Scientist: The target is a DUF5615 domain-containing protein from Cyanophyceae, the cyanobacteria, and the stretch used here may be only one domain of it. Target sequence: MRYLEPIALDTEEMFLSFMEFRVKAPLLSEADRSTLALARHRVLLCVSDDRRMIEVCEEYGIAYIRMLRLLSQMVQTGHRTVEEVIEMADTLVNERGKWIAQTILSSWKRSLHNF
The binder is a minibinder of 90 residues. Starting design: DRAARTPRVEAEERRDGERTITTVRVSVPTERLARRVRDLLARLNGEPVYTEGDKTTYILARNMVIRERGGRWELTLELVDAVDPALLFQ

Predicted starting complex, target first:
């Protein structure tokens, strides 16, 4: 997935949330905090596998979903085929450097055929 | 200049015994925003900020100073975090 330049925090409210998340989640990166601030104020779904990000989402009422679960739901709803989401997952691992253990990825790929 | 109007944050951590002290410099285009950040951080003081296993970390924002620099407004502060809240105030 190609990334745009870092998202500017365009409103005072987003920047204030960004600073609040620095205090509430000091171990998250600036990019993660920007993602949370954006999701909070634009009412977006936060896609994350990071436990700390998920905890912040739960505390602040930010909707979230884990990456592989999102892809599974796309198959379940008929929006994508199994082959399409496998390619998407492989692309994210190869191009973003997202780490997913091969045993986890293989198990997930097998599970897609149970829908 | 868009860069001149963009809020910026720089931070540098150091270890101080059983606590971590982070020097933070917030640079913003208006005094109002600098004050809002200061007030936000003051409201969060002393609250548990995260838990890792059975350890809870507490944080204090201290020494908050706002000054004008080069047409922007700079808030400087220290964030002190520790698992023992008594250490925040030393």
């Amino acid at each position: 997935m190609r990334y745009l330049e870092p998202i500017a925090l365009d409103t005072e409210e987003m920047f204030l949330s960004f600073m609040e998340f620095r205090v509430k989640a000091p171990l998250l990166s600036e990019a993660d905090r920007s993602t949370l601030a954006l999701a909070r104020h634009r009412v977006l779904l936060c896609v994350s596998d990071d436990r700390r990000m998920i905890e912040v989402c739960e505390e602040y009422g930010i909707a979230y979903i884990r990456m592989l679960r999102l892809l599974s739901q796309m198959v379940q709803t008929g929006h994508r085929t199994v082959e399409e989401v496998i390619e998407m997952a492989d692309t994210l691992v190869n191009e973003r450097g997202k780490w997913i253990a091969q045993t986890i990825l293989s198990s997930w790929k097998r599970s897609l055929h149970n829908f | 200049d868009r860069a001149a109007r963009t809020p910026r944050v720089e931070a540098e951590e150091r270890r101080d015994g059983e606590r971590t002290i982070t020097t933070v410099r917030v640079s913003v285009p208006t005094e109002r925003l600098a004050r809002r950040v200061r007030d936000l951080l003051a409201r969060l003081n002393g609250e548990p900020v995260y838990t890792e296993g059975d350890k809870t970390t507490y944080i204090l924002a201290r020494n908050m100073v706002i000054r004008e620099r080069g047409g922007r407004w700079e808030l400087t502060l220290e964030l002190v975090d520790a698992v023992d809240p008594a250490l925040l105030f030393q």
Which part of the target does it face?

Colleague: Mostly a helical surface. The binder's V9, V26, V28, L33 and V37 gather around the target's F15, with L16 and M19 close by. The binder's R32 and R36 pair with the target's acidic E12 and E13. Farther along, the binder's V49 and I59 meet the target's V23, and its Y50 reaches P26, L27 and R52. All of this is modelled: neither the structures nor the shifts in binding come from an experiment.

Scientist: Take the starting design as the reference, then. The first design is L33K/Y50L/T51W. L33, on the binder's helix, packs against the target's E12, F15 and L16; Y50, on a strand, covers P26, L27 and R52; T51 has no lasting contact. What happens?

Colleague: Predicted binding is much weaker, so the reference stays. The model finds no dependable placement for this design, which leaves no new contacts to read. A charged lysine in place of L33 probably suits the greasy F15 and L16 poorly, but three replacements came together and none can be blamed alone.

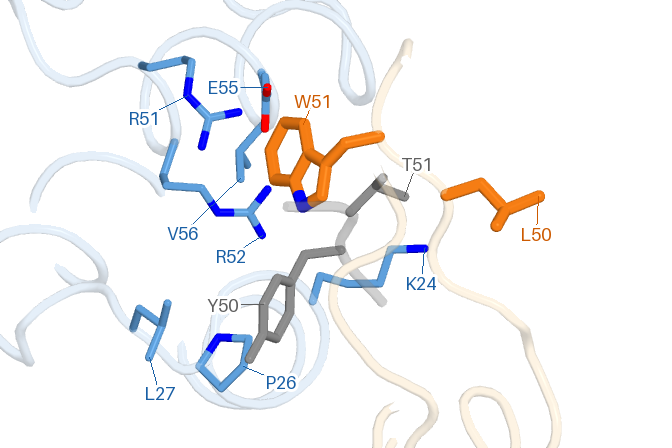
Close-up of Y50L/T51W, laid onto the earlier design's pose, with the old side chains in gray, the new ones in orange and target residues including P26, L27 and R52 in blue. Throughout, dashed lines are the polar contacts of just the one model drawn; the description keeps to bonds found in a majority of the models.

Scientist: Next is V49F. V49 sits on a binder strand and packs against the target's V23 and K24.

Colleague: It is a poorer predicted binder, and the reference is unchanged. The binder shifts in its modelled pose, and F49 keeps no lasting hold on the target. The larger ring may simply not fit where valine did.

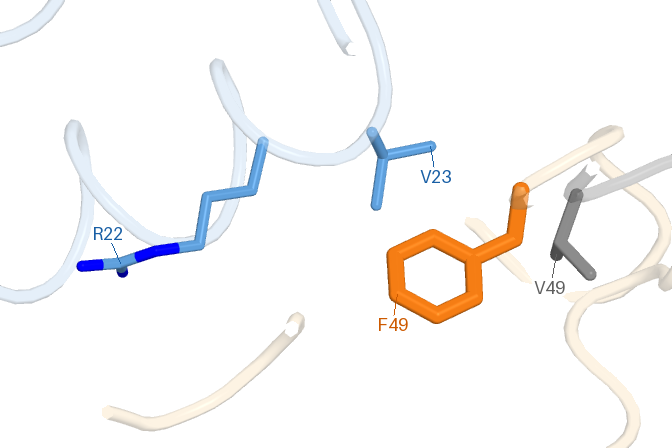
Close-up of V49F, with the old binder laid onto the new pose, near the target's R22 and V23.

Scientist: What about V37F? V37 is on the binder's helix, against the target's F15 and M19.

Colleague: Predicted affinity decreases sharply, and the design is dropped. No trustworthy pose emerges, so F37's contacts are unknown. Both residues are hydrophobic, so size is the likelier problem: phenylalanine may be too bulky here.

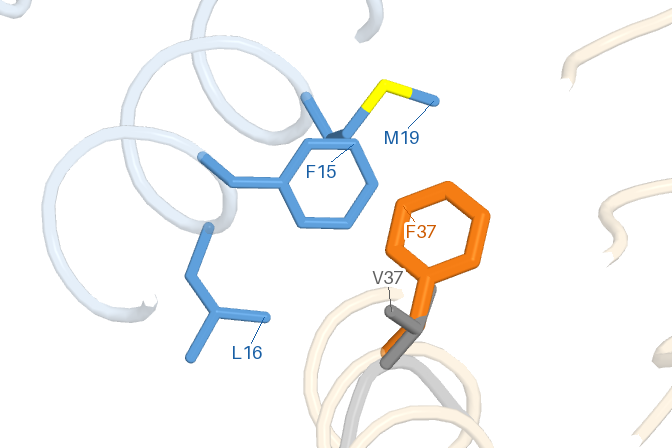
Close-up of V37F near the target's F15, L16 and M19.

Scientist: Back to position 49, this time with V49D. The valine being replaced still touches the target's V23 and K24.

Colleague: This one is predicted to diminish binding severely, and the reference holds. Again the model commits to no pose. An acid could in principle attract K24, but a charged side chain is a poor partner for V23, which may be what counts.

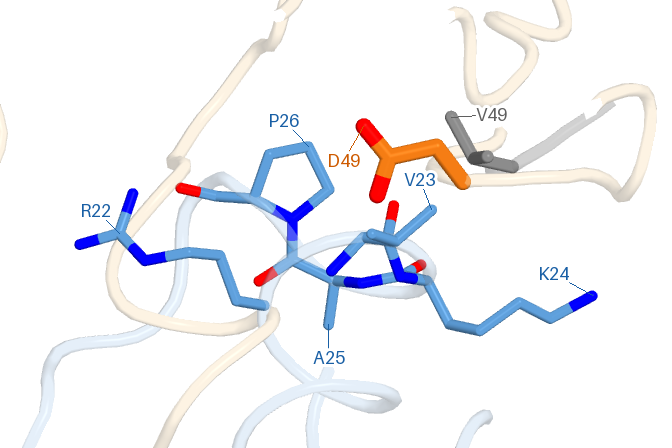
Close-up of V49D, laid onto the earlier design's pose, near the target's V23 and K24.

Scientist: Now R36F. R36, on the binder's helix, forms salt bridges with the target's E12 and E13 and also lies against L16.

Colleague: Predicted binding is far weaker, so R36 remains. With no reliable pose, F36's surroundings can't be described. Phenylalanine has no charge to offer the two glutamates, and that loss probably hurts.

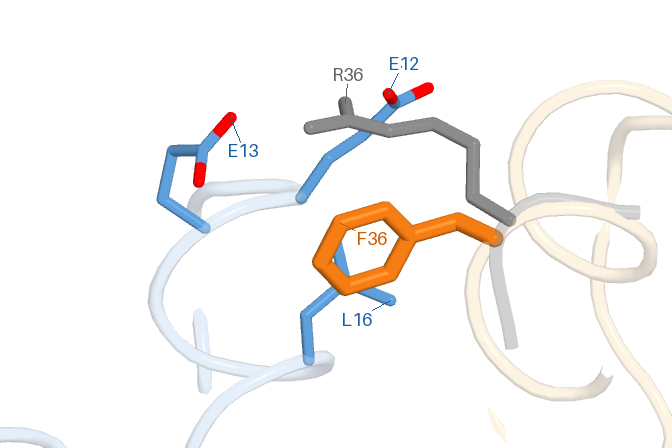
Close-up of R36F, laid onto the earlier design's pose, near the target's E12, E13 and L16.

Scientist: Would R36L behave differently? It removes the same arginine, with the same two salt bridges and the same contact with L16.

Colleague: It is also a poorer predicted binder, though the drop is smaller than with R36F. The reference does not change. L36 still packs against the target's L16, but the salt bridges are gone. That fits the idea that the positive charge matters here.

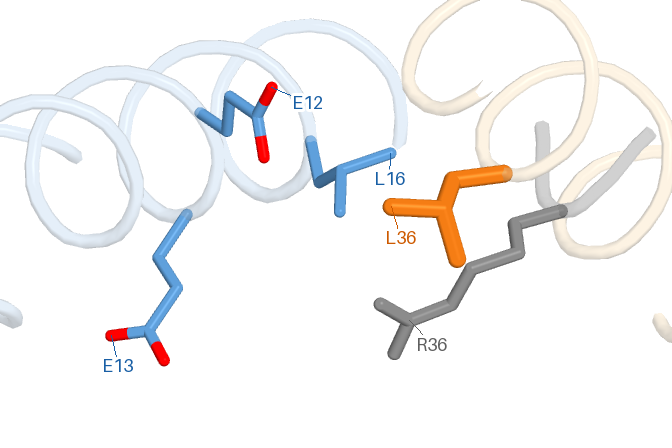
Close-up of R36L near the target's E12, E13 and L16.

Scientist: The next design is P7E/A11Y/L33Q. In the reference, the binder's P7 packs on the target's F15, A11 only grazes R22, and L33 covers E12, F15 and L16.

Colleague: Predicted affinity falls a long way, and none of the three is kept. The model gives no dependable pose. Two hydrophobic residues beside F15 become polar or charged, a plausible cause, but the trio can't be separated.

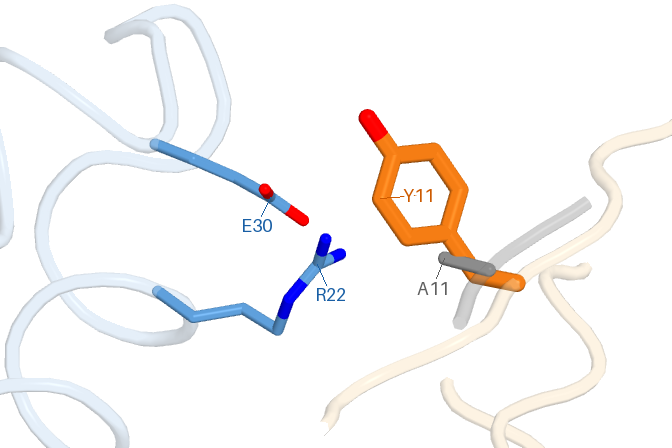
Close-up of A11Y, laid onto the earlier design's pose, near the target's R22 and E30.

Scientist: Then V9Y. V9 is on the binder's first strand and packs on the target's F15.

Colleague: Predicted binding is stronger, and V9Y is carried into the reference. Y9 leaves F15 and packs on the target's F18, M19 and E30 instead. Elsewhere, the binder's T22 gains a hydrogen bond to R22 and I59 reaches P26, while L33 loses F15. The larger aromatic side chain probably helps by covering more of the target's surface.

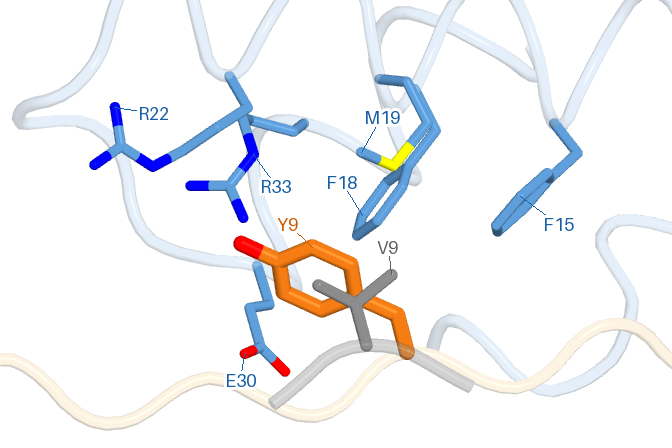
Close-up of V9Y near the target's F18, M19, R22 and E30.

Scientist: With Y9 in place, consider E52P. E52 is on a binder strand and makes only slight contact with the target's L27, R51 and R52.

Colleague: Predicted affinity is about the same, so E52 stays. P52 has no lasting contact with the target. Since the glutamate's contacts were so slight, there was probably little to lose.

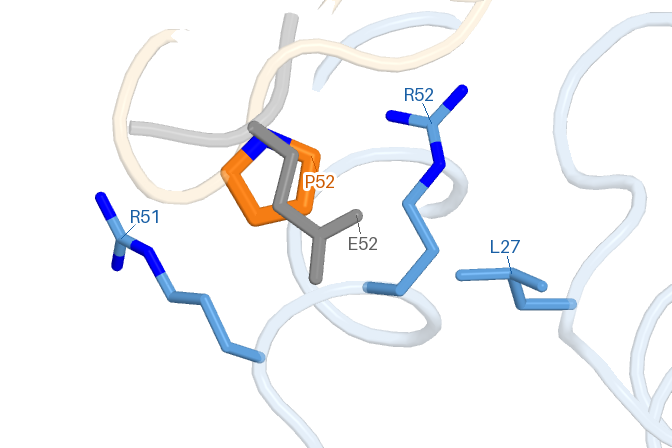
Close-up of E52P near the target's L27, R51 and R52.

Scientist: And Y50F? In the current reference, the binder's Y50 packs on the target's P26.

Colleague: Predicted binding hardly moves, and the tyrosine is retained. F50 makes only light contact with K24 and P26. The two side chains differ by one hydroxyl, which seems to contribute little here.

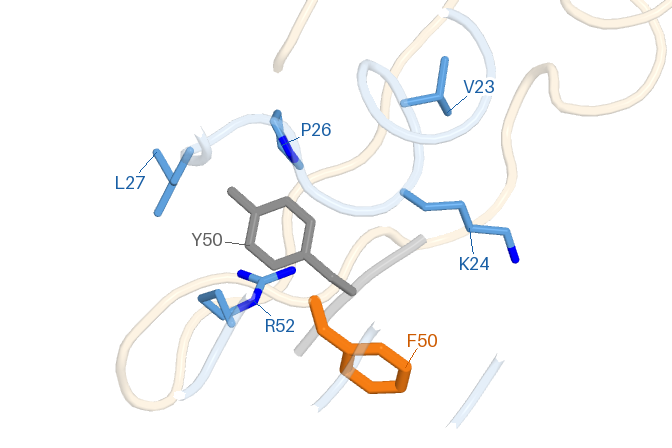
Close-up of Y50F near the target's K24, P26 and L27.

Scientist: Now a triple, L40E/L44F/Y50R. On the binder's helix, L40 packs on the target's L16, M19 and E20, and L44 on E20 and V23. Y50 still touches P26.

Colleague: It is a much poorer predicted binder, and the reference stands. No pose can be relied on. L40E would set a negative charge near the target's own E20, a likely source of repulsion, but the other two replacements may share the blame.

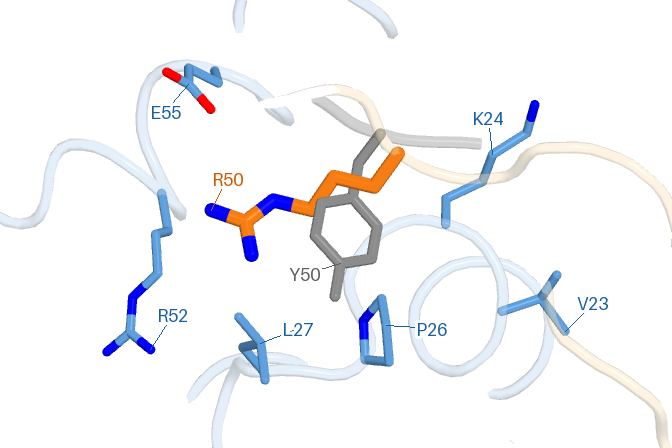
Close-up of Y50R near the target's K24, P26, L27 and R52.

Scientist: What does V26T do? V26, on the binder's second strand, packs on the target's F15 and M19.

Colleague: Nothing clear: predicted binding is roughly level, and V26 is kept. T26 still packs on F15 but no longer on M19. Threonine is close to valine in size, which may be why the swap is tolerated.

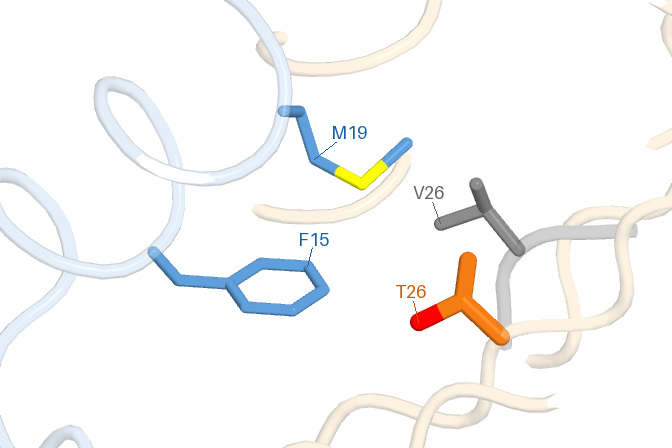
Close-up of V26T near the target's F15 and M19.

Scientist: P7L comes next. P7 is in a binder loop and packs on the target's F15.

Colleague: Predicted binding is weaker, so the proline stays. Yet L7 keeps F15 and adds the target's T11, so the contacts don't explain the loss.

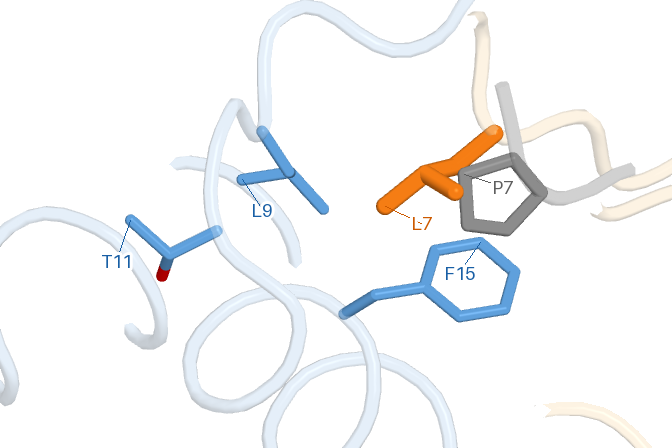
Close-up of P7L near the target's L9, T11 and F15.

Scientist: Then I59E. I59 lies on a binder strand, against the target's V23 and P26.

Colleague: This replacement is predicted to boost binding, and it joins V9Y in the reference. E59 still packs on V23, gives up P26 and forms a salt bridge with the target's R22. The attraction between opposite charges is the likely gain.

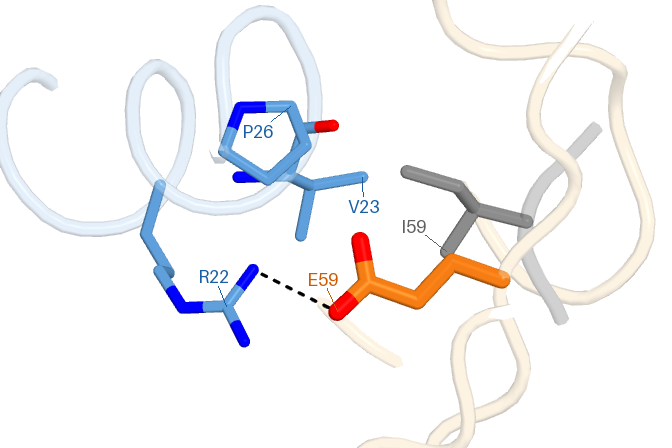
Close-up of I59E near the target's R22, V23 and P26.

Scientist: Another triple follows: E10M/R25Y/D81Y, all on binder strands. E10 and R25 have no lasting contact with the target, and D81 merely brushes R22 and P26.

Colleague: It is a better predicted binder, and all three are carried forward. M10 and Y25 both pack on the target's R2 and L4, and Y25 also hydrogen-bonds to R2. Y81 packs on P26 and hydrogen-bonds to R22 and to the backbone of R22 and V23. Nearby, the binder's T6, P7 and R8 gain contacts with P6, I7 and L4. There are losses too: Y50 lets go of L27, and E59 loses its salt bridge with R22. The extra contact probably explains the gain, but how much each replacement adds is unknown.

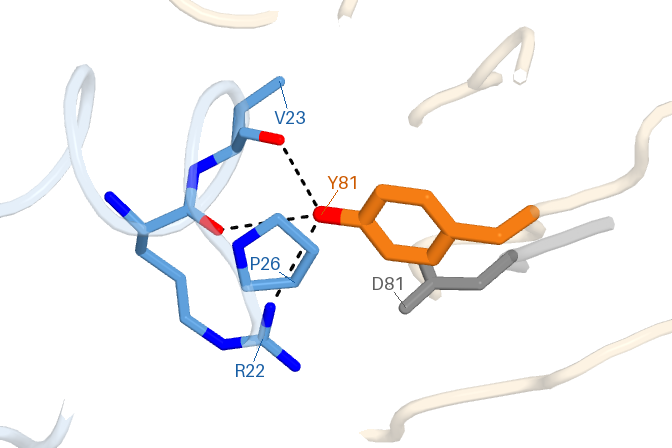
Close-up of D81Y near the target's R22, V23 and P26.

Scientist: Now R8K, on the binder's first strand. R8 hydrogen-bonds to the backbone of the target's L4 and packs on L4, E5 and P6.

Colleague: Predicted affinity is essentially unchanged, and R8 is retained. K8 still packs on L4 and E5 but loses the hydrogen bond and P6, while the binder's M10 picks up Y3. Both side chains are long and positively charged, which may be why they are nearly interchangeable.

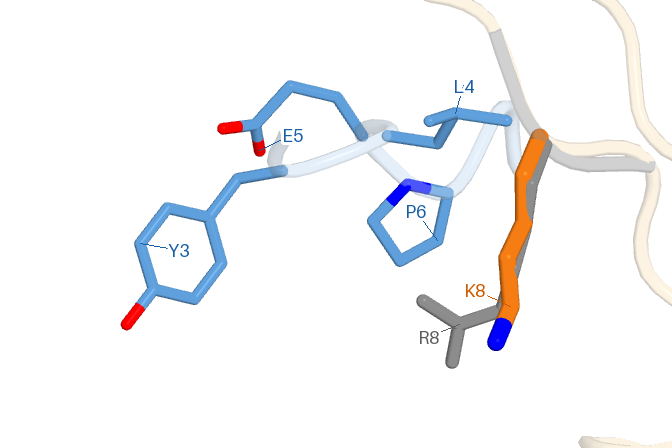
Close-up of R8K near the target's Y3, L4, E5 and P6.

Scientist: So which design comes out on top?

Colleague: The one carrying V9Y, I59E and E10M/R25Y/D81Y. Its predicted binding is far stronger than the starting design's, and its modelled interface is confident. Whether it really binds is unknown. Best design: DRAARTPRYMAEERRDGERTITTVYVSVPTERLARRVRDLLARLNGEPVYTEGDKTTYELARNMVIRERGGRWELTLELVYAVDPALLFQ

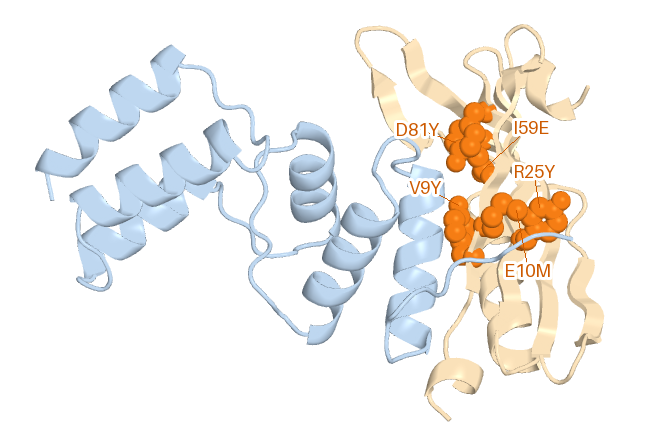
The whole final complex, with the target in pale blue, the binder in pale orange and the side chains that differ from the start as orange spheres.

Scientist: What, then, does this target want from a binder?

Colleague: The predictions favor three things. The first is a fitted hydrophobic core over the target's F15, L16, M19 and V23. Valine is preferred to phenylalanine at positions 37 and 49, and aspartate also fails at 49. Proline is preferred to leucine at 7, for reasons the contacts don't show. Leucines at 33, 40 and 44 belong to this core, but polar or charged substitutes there were tried only in combinations, as was L44F, so their individual importance is less certain.

The second is matched charge. An arginine at 36 suits the target's E12 and E13, since both uncharged replacements do worse. A glutamate at 59 is preferred to isoleucine near R22, even though its salt bridge is absent from the final model.

The third is broader contact at the edges. Tyrosine at 9 is favored over valine, and M10, Y25 and Y81 help as a group by reaching R2, L4, R22 and P26.

Scientist: And where is there freedom?

Colleague: Positions 8, 26, 50 and 52 each accept the single replacement tried, with little predicted change. What the predictions advise against is bulk at 37 or 49, losing the positive charge at 36, and, more tentatively, putting polar or charged groups into the leucine positions of the core.